Researcher: The surface this nanobody covers on its target, a DUF5675 domain-containing protein, is mostly loops, with a few strand and helix residues.

The target sequence is: MKLTVERFEYGTDYCIGRLYIDGVYFCYTLEDKVREVIGRPTVMWKVTGETAIPEGTYDLVIDYSPHFKKKLPHILDVPGFEGVRLHSGNSPKDTEGCILVGQTWSGNNFIGNSRLVFDSLFQRLSEALEPHQIQVKDSSP

The starting binder is: DVQLQESGGGLVQAGGSLRLSCAASGSTLSTYLVGWWRQAPGKEREFVARITPRGSIGLADSVKGRFTISIDSAENTLALQMNRLKPEDTAVYYCFANGPDDYWGQGTQVTVSS

The predicted pose of the binder on its target:
């Protein structure tokens, strides 16, 4: 199953995108601030716990999170980041570099109905055959 | 790392045009997410326009069709062309770049008289 996050709103402490599953719109996403500088290693621009992951295509698996003490989607091999997950949450302080999912967005750093939409996403990933991937990119013109 | 300096602000009548420029030193602008924000008196700073490092352009709904954002890579400058200006466009306009820190210019005043 292929997930795509298309980022479109770049705030001072957040980034909003749209999540697509196999090319079909599913929900909004919320990440921390985008700080990526092209041509520089992650260590040169990352602020721990407050930075969105670099654009790219990553393998996605469901495995155990020691931090959350449950199984969550895990975005693998993100340069300079560890333990990057998809999970529920509403604001930038909930994410620490992860990707939050939500049903509603009203133009700020908050997404709503996050748990319901996350449970639906988790169900789809659990029922679909591996391998899974997630692509994170800008909205295309 | 990046120093930003705006220019091109001023007083203009409604319906007029201005071109703001942001000169950058210390780093290449096109490798950063860059843009323009504005702040009117008594209001919060609001988004105007941005360009991502990979070239994606976004504009606030309130300025679509009137404002154009561009980078001149040879001069390492960011520009905002503002056409059909309205009194509600009156604000201090700030050049912005995202990196490890927030990089902001000093701001340039734009005043649109009715």
């Amino acid at each position: 199953m292929k997930l795509t996050v298309e980022r479109f709103e770049y705030g001072t402490d957040y980034c909003i995108g749209r999540l697509y599953i196999d090319g079909v719109y599913f929900c909004y996403t919320l990440e921390d601030k985008v700080r990526e500088v092209i041509g520089r290693p992650t260590v040169m621009w990352k602020v721990t716990g407050e930075t969105a992951i670099p654009e790219g295509t990553y393998d996605l698996v469901i495995d155990y999170s020691p931090h959350f003490k449950k199984k969550l989607p895990h975005i693998l091999d993100v340069p300079g980041f560890e333990g990057v997950r998809l999970h529920s949450g509403n604001s930038p302080k909930d994410t620490e570099g992860c990707i939050l999912v939500g049903q509603t967005w009203s133009g700020n750093n908050f997404i709503g109905n996050s748990r319901l939409v996350f449970d639906s996403l988790f169900q789809r990933l659990s029922e679909a055959l591996e391998p899974h991937q997630i692509q994170v990119k800008d909205s295309s013109p | 790392d990046v120093q930003l300096q705006e220019s091109g602000g001023g007083l203009v009548q409604a319906g007029g045009s201005l071109r703001l420029s942001c000169a950058a030193s210390g780093s290449t602008l096109s490798t950063y997410l860059v843009g323009w924000w504005r702040q009117a008196p008594g209001k919060e700073r609001e988004f105007v326009a941005r360009i991502t490092p990979r070239g994606s352009i976004g504009l606030a709904d309130s300025v679509k069709g009137r404002f154009t954002i561009s980078i001149d890579s040879a001069e390492n400058t960011l520009a905002l062309q503002m056409n059909r200006l309205k009194p509600e466009d009156t604000a201090v306009y700030y050049c912005f770049a995202n990196g490890p820190d927030d990089y902001w210019g000093q701001g340039t005043q734009v005043t649109v008289s009715s």

Modeller: All structures and binding effects here are computed, not measured. Numbering runs sequentially along each chain, without an antibody scheme. Each variant is compared with the parent sequence, the best design so far.

Researcher: True or false: G to K at binder position 99 weakens binding.

Modeller: True, predicted binding is far weaker. This CDR3 glycine only grazes target R35, V37 and W45. The variant has no reliable pose, so a lack of room for lysine is only an inference.

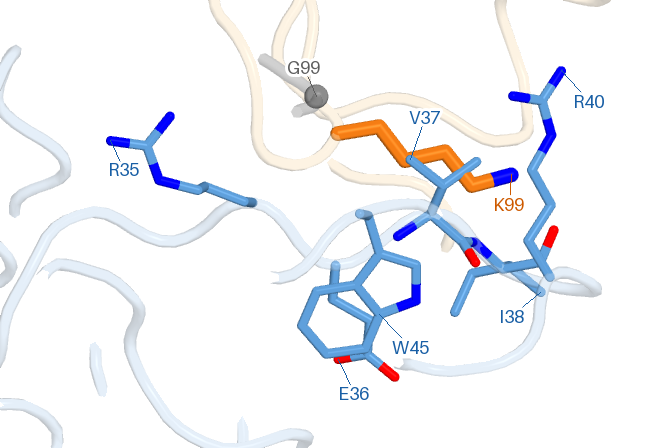
G to K at position 99 on the parent's pose, old residue gray and new orange, with target R35, V37 and W45 in blue. Throughout, dashed lines are the polar contacts of just the one model drawn; only those that persist from model to model count as bonds in the text.

Researcher: What's the verdict on S to E at position 56?

Modeller: Favourable: predicted binding improves greatly, making this the parent sequence. Both CDR2 residues rest against target D138, but glutamate hydrogen-bonds to target S140 instead of the S139 backbone. Its longer reach may suit that loop.

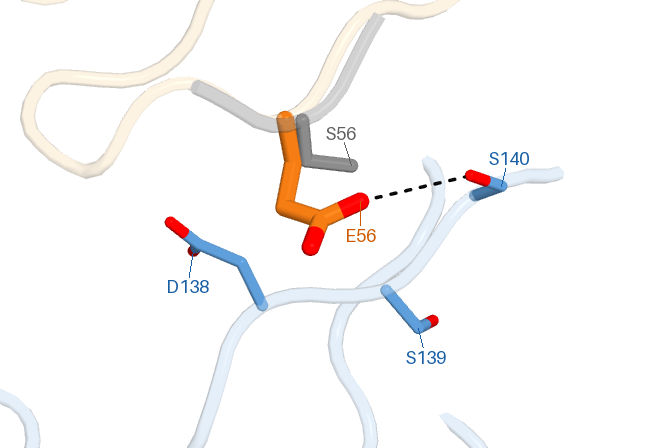
S to E at position 56, with target D138, S139 and S140.

Researcher: If the binder carried G to Y at position 99 and P to E at position 100, would binding strengthen?

Modeller: No, it is predicted to weaken sharply. In the parent's CDR3, G99 skims the target, while P100 lies against target W45 and makes a backbone hydrogen bond to R35. The variant cannot be placed confidently, and neither mutation can be blamed alone.

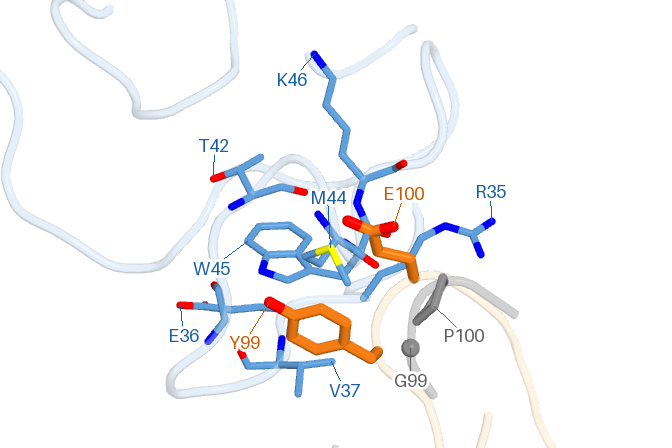
G to Y at position 99 and P to E at position 100 on the parent's pose, near target R35 and W45.

Researcher: True or false: P to T at position 100 loosens binding.

Modeller: True, modelled binding is weaker. Threonine keeps the backbone bond to target R35 and adds a hydrogen bond to the M44 backbone, but loses the W45 packing. Proline's ring against that aromatic surface seems worth more.

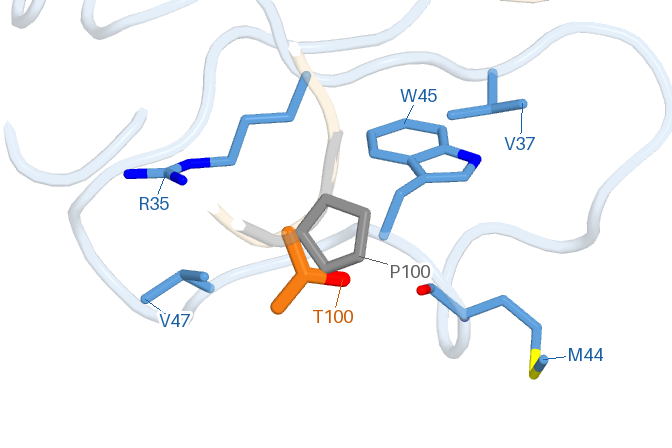
P to T at position 100, with target R35, M44 and W45.

Researcher: What's the verdict on R to D at position 54?

Modeller: Unfavourable, with much weaker predicted binding. This CDR2 arginine forms salt bridges with target E36 and E55 and leans on I38. Aspartate gives no dependable pose, plausibly because those glutamates repel it.

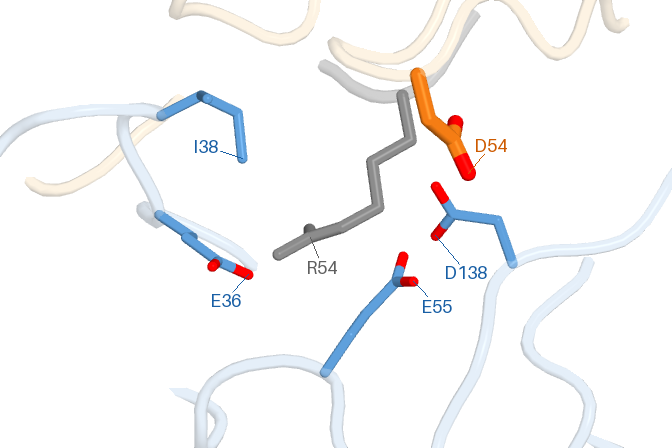
R to D at position 54 on the parent's pose, near target E36 and E55.

Researcher: With N to Q at position 98, would binding get stronger?

Modeller: Yes, it is predicted to, and this becomes the parent sequence. The CDR3 residue still meets target K33 and adds a hydrogen bond to the V34 backbone that its parent lacks, perhaps through glutamine's extra length. Binder E56 also gains packing against target S139.

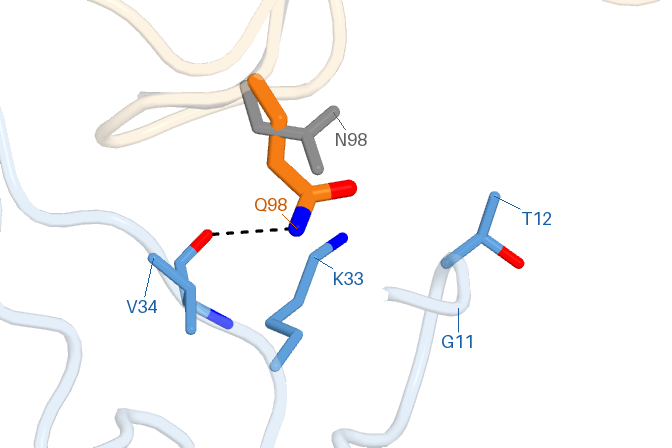
N to Q at position 98, with target K33 and V34.

Researcher: True or false: the variant with D to E at position 102 binds less tightly.

Modeller: True, far less tightly in the prediction. D102 in CDR3 forms a salt bridge with target K33. Glutamate keeps the charge yet yields no trustworthy pose, suggesting it is too long.

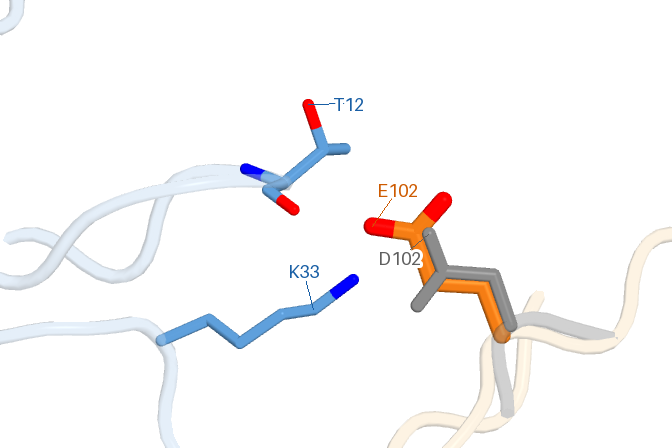
D to E at position 102 on the parent's pose, near target T12 and K33.

Researcher: How does R to L at position 50 fare?

Modeller: Unfavourably: computed binding falls steeply. This CDR2 arginine hydrogen-bonds to the target backbone at F8 and S139 and lies against Y10. Leucine's side chain cannot make those bonds, which may explain why no convincing pose emerges.

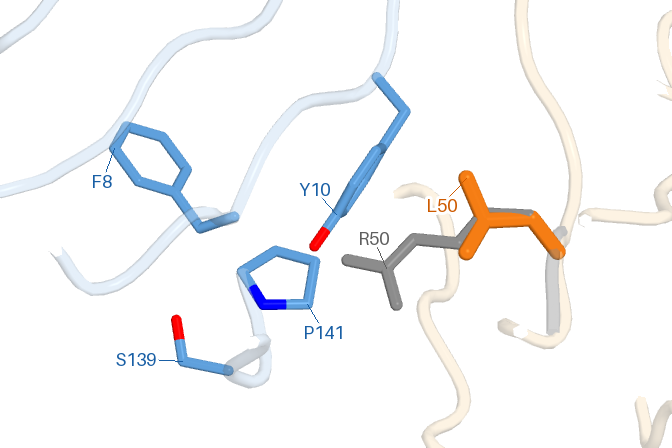
R to L at position 50 on the parent's pose, near target F8, Y10 and S139.

Researcher: Would L to I at position 33, with G to A at position 99, strengthen binding?

Modeller: No, predicted binding is much weaker, with placement uncertain. L33 in CDR1 sits against target Y10, and binder G99 brushes target R35 and V37. Altered branching, the added methyl group or both could be responsible.

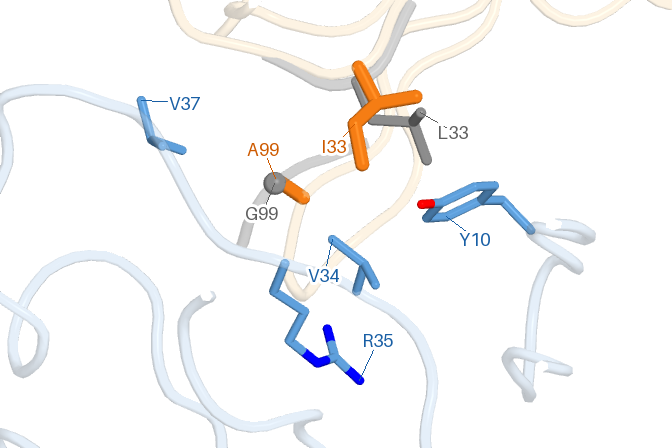
L to I at position 33 and G to A at position 99 on the parent's pose, near target Y10, R35 and V37.

Researcher: True or false: P to G at position 100 weakens binding.

Modeller: True, the predicted loss is large, with no reliable pose. Glycine offers nothing to replace the ring against target W45, and its flexibility may unsettle the backbone bond to R35.

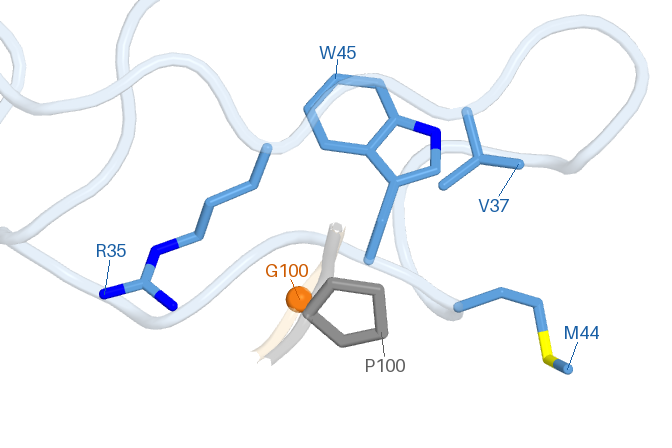
P to G at position 100 on the parent's pose, near target R35 and W45.

Researcher: What's the verdict on P to S at position 100?

Modeller: Unfavourable: expected binding is far weaker, and the pose is unresolved. Small, polar serine probably cannot cover target W45 as proline does. Threonine's milder loss may reflect its extra bulk and branching.

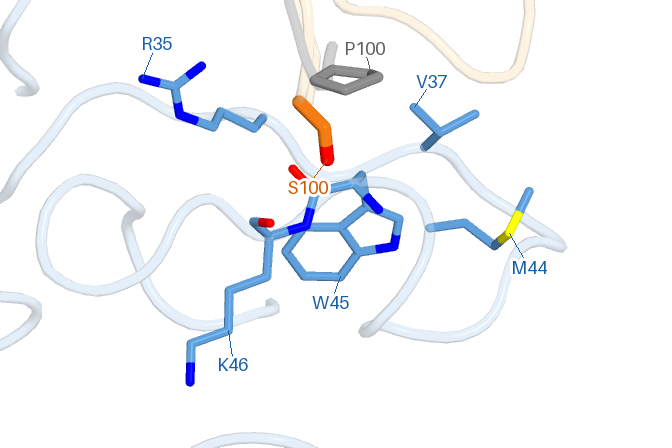
P to S at position 100 on the parent's pose, near target R35, M44 and W45.

Researcher: If the binder carried T to G at position 31 and D to N at position 102, would it bind more strongly?

Modeller: Yes, predicted binding improves, and both enter the parent sequence. G31 in CDR1 keeps the backbone-to-backbone bond with target I38 but gives up threonine's packing there. Binder N102 trades the salt bridge for hydrogen bonds to target K33 and the T12 backbone.

Elsewhere, binder P53, F96 and Q98 gain contacts with target V34, T12 and G11 respectively, while binder Y32 loses a hydrogen bond to target R40. Neither mutation can be credited separately.

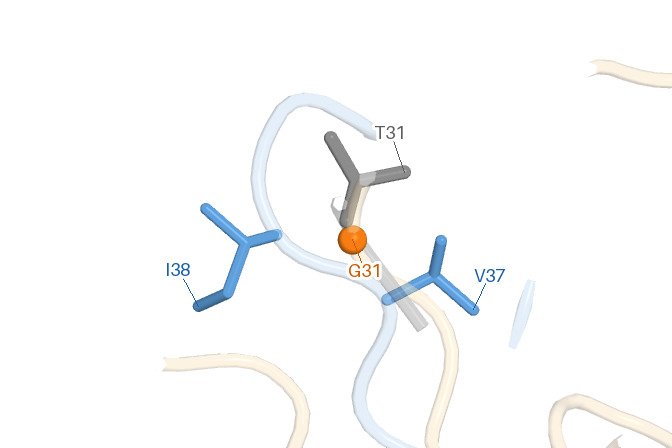
T to G at position 31, with target V37 and I38.

Researcher: True or false: T to E at position 52 reduces binding.

Modeller: True, modelled binding drops greatly. This CDR2 threonine nestles against target Y10 and D138, hydrogen-bonding to the latter. Glutamate, which gives no secure pose, may crowd the site and repel the aspartate.

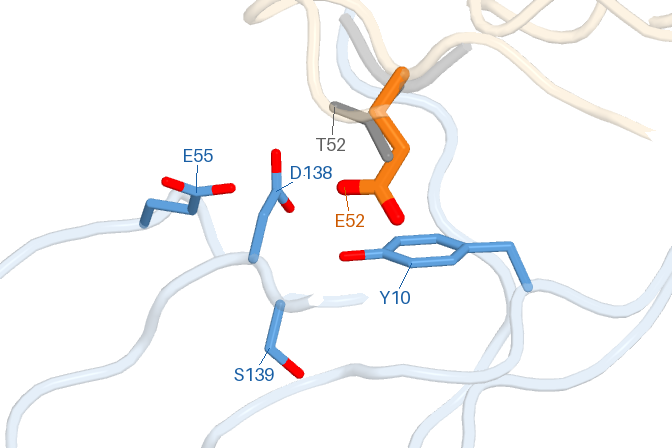
T to E at position 52 on the parent's pose, near target Y10 and D138.

Researcher: What's the verdict on R to K at position 54 with L to A at position 59?

Modeller: Neutral. Predicted binding is about the same, so the parent sequence stays. Lysine keeps the salt bridge to target E55 and the packing on I38 and E55, but loses the E36 bridge. Position 59, also in CDR2, hardly reaches target P141 either way, and binder P100 loses its packing against target M44. A long, positive side chain at 54 may suffice.

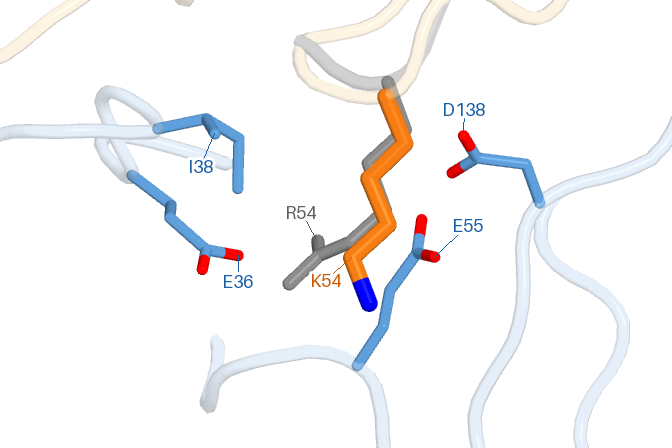
R to K at position 54, with target E36, I38 and E55.

Researcher: Would L to V at position 33 tighten binding?

Modeller: No, it is expected to weaken greatly, with no well-defined pose. Valine is shorter and branches nearer the backbone, so it may miss leucine's fit against target Y10.

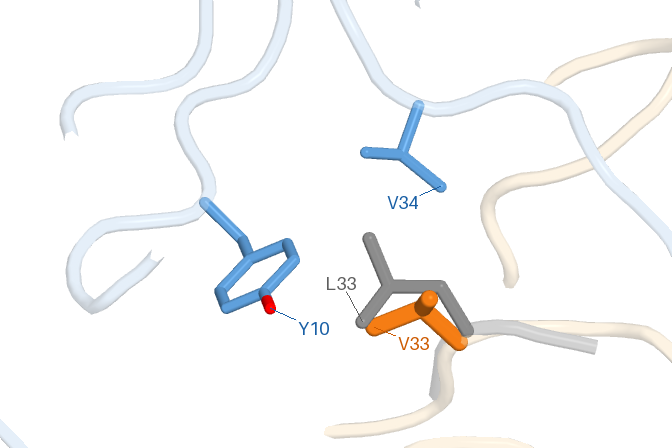
L to V at position 33 on the parent's pose, near target Y10 and V34.

Researcher: True or false: S to G at position 27 with Y to V at position 32 weakens binding.

Modeller: True, predicted binding is far weaker, and placement is unreliable. In the parent's CDR1, S27 hydrogen-bonds to target R40 and Y32 covers target V37. Losing either the serine hydroxyl or the aromatic ring could matter.

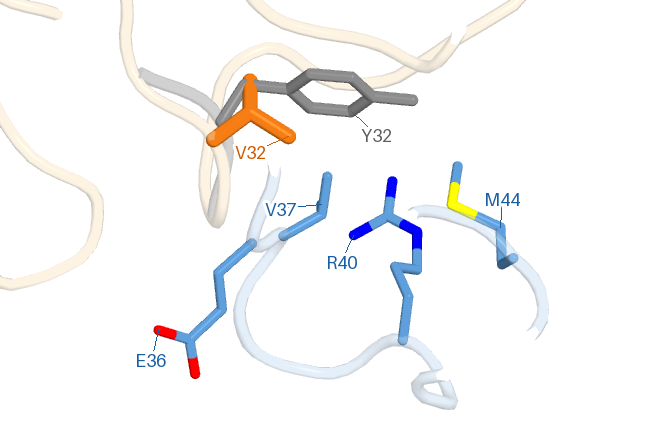
Y to V at position 32 on the parent's pose, near target V37 and R40.

Researcher: Which design is best overall?

Modeller: It carries T to G at position 31, S to E at 56, N to Q at 98 and D to N at 102: DVQLQESGGGLVQAGGSLRLSCAASGSTLSGYLVGWWRQAPGKEREFVARITPRGEIGLADSVKGRFTISIDSAENTLALQMNRLKPEDTAVYYCFAQGPDNYWGQGTQVTVSS

Its predicted binding is far better than the starting binder's, and its interface is modelled confidently.

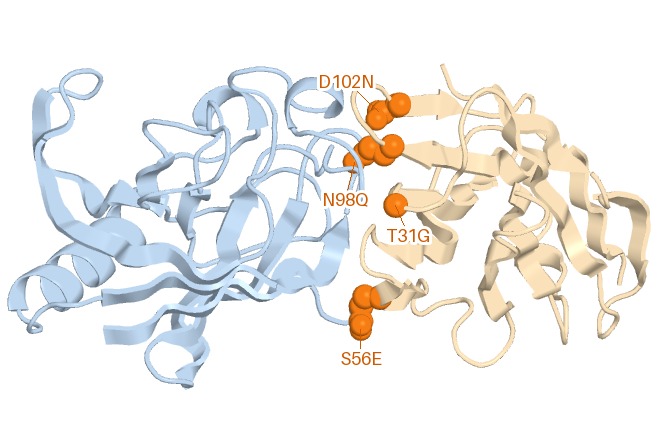
The final complex, target pale blue and binder pale orange, with side chains that differ from the start as orange spheres.

Researcher: What does this target want from a binder?

Modeller: The predictions favour binder L33, R50 and T52 around target Y10: leucine for shape, arginine for bonds to the target backbone, and compact threonine beside target D138. They favour a long, positive residue at 54, facing target E36 and E55, and glutamate at 56, reaching target S140.

In CDR3, they prefer glutamine at 98 to bond with the target backbone, glycine at 99, and proline at 100 against target W45. Binder G31 and N102, hydrogen-bonding to target I38 and K33 respectively, are supported only as a pair, as is keeping S27 and Y32.

They argue against acidic residues at 52 or 54, leucine at 50, lysine at 99, and threonine, serine or glycine at 100. Even conservative swaps, such as valine at 33 or glutamate for aspartate at 102, bring large predicted losses.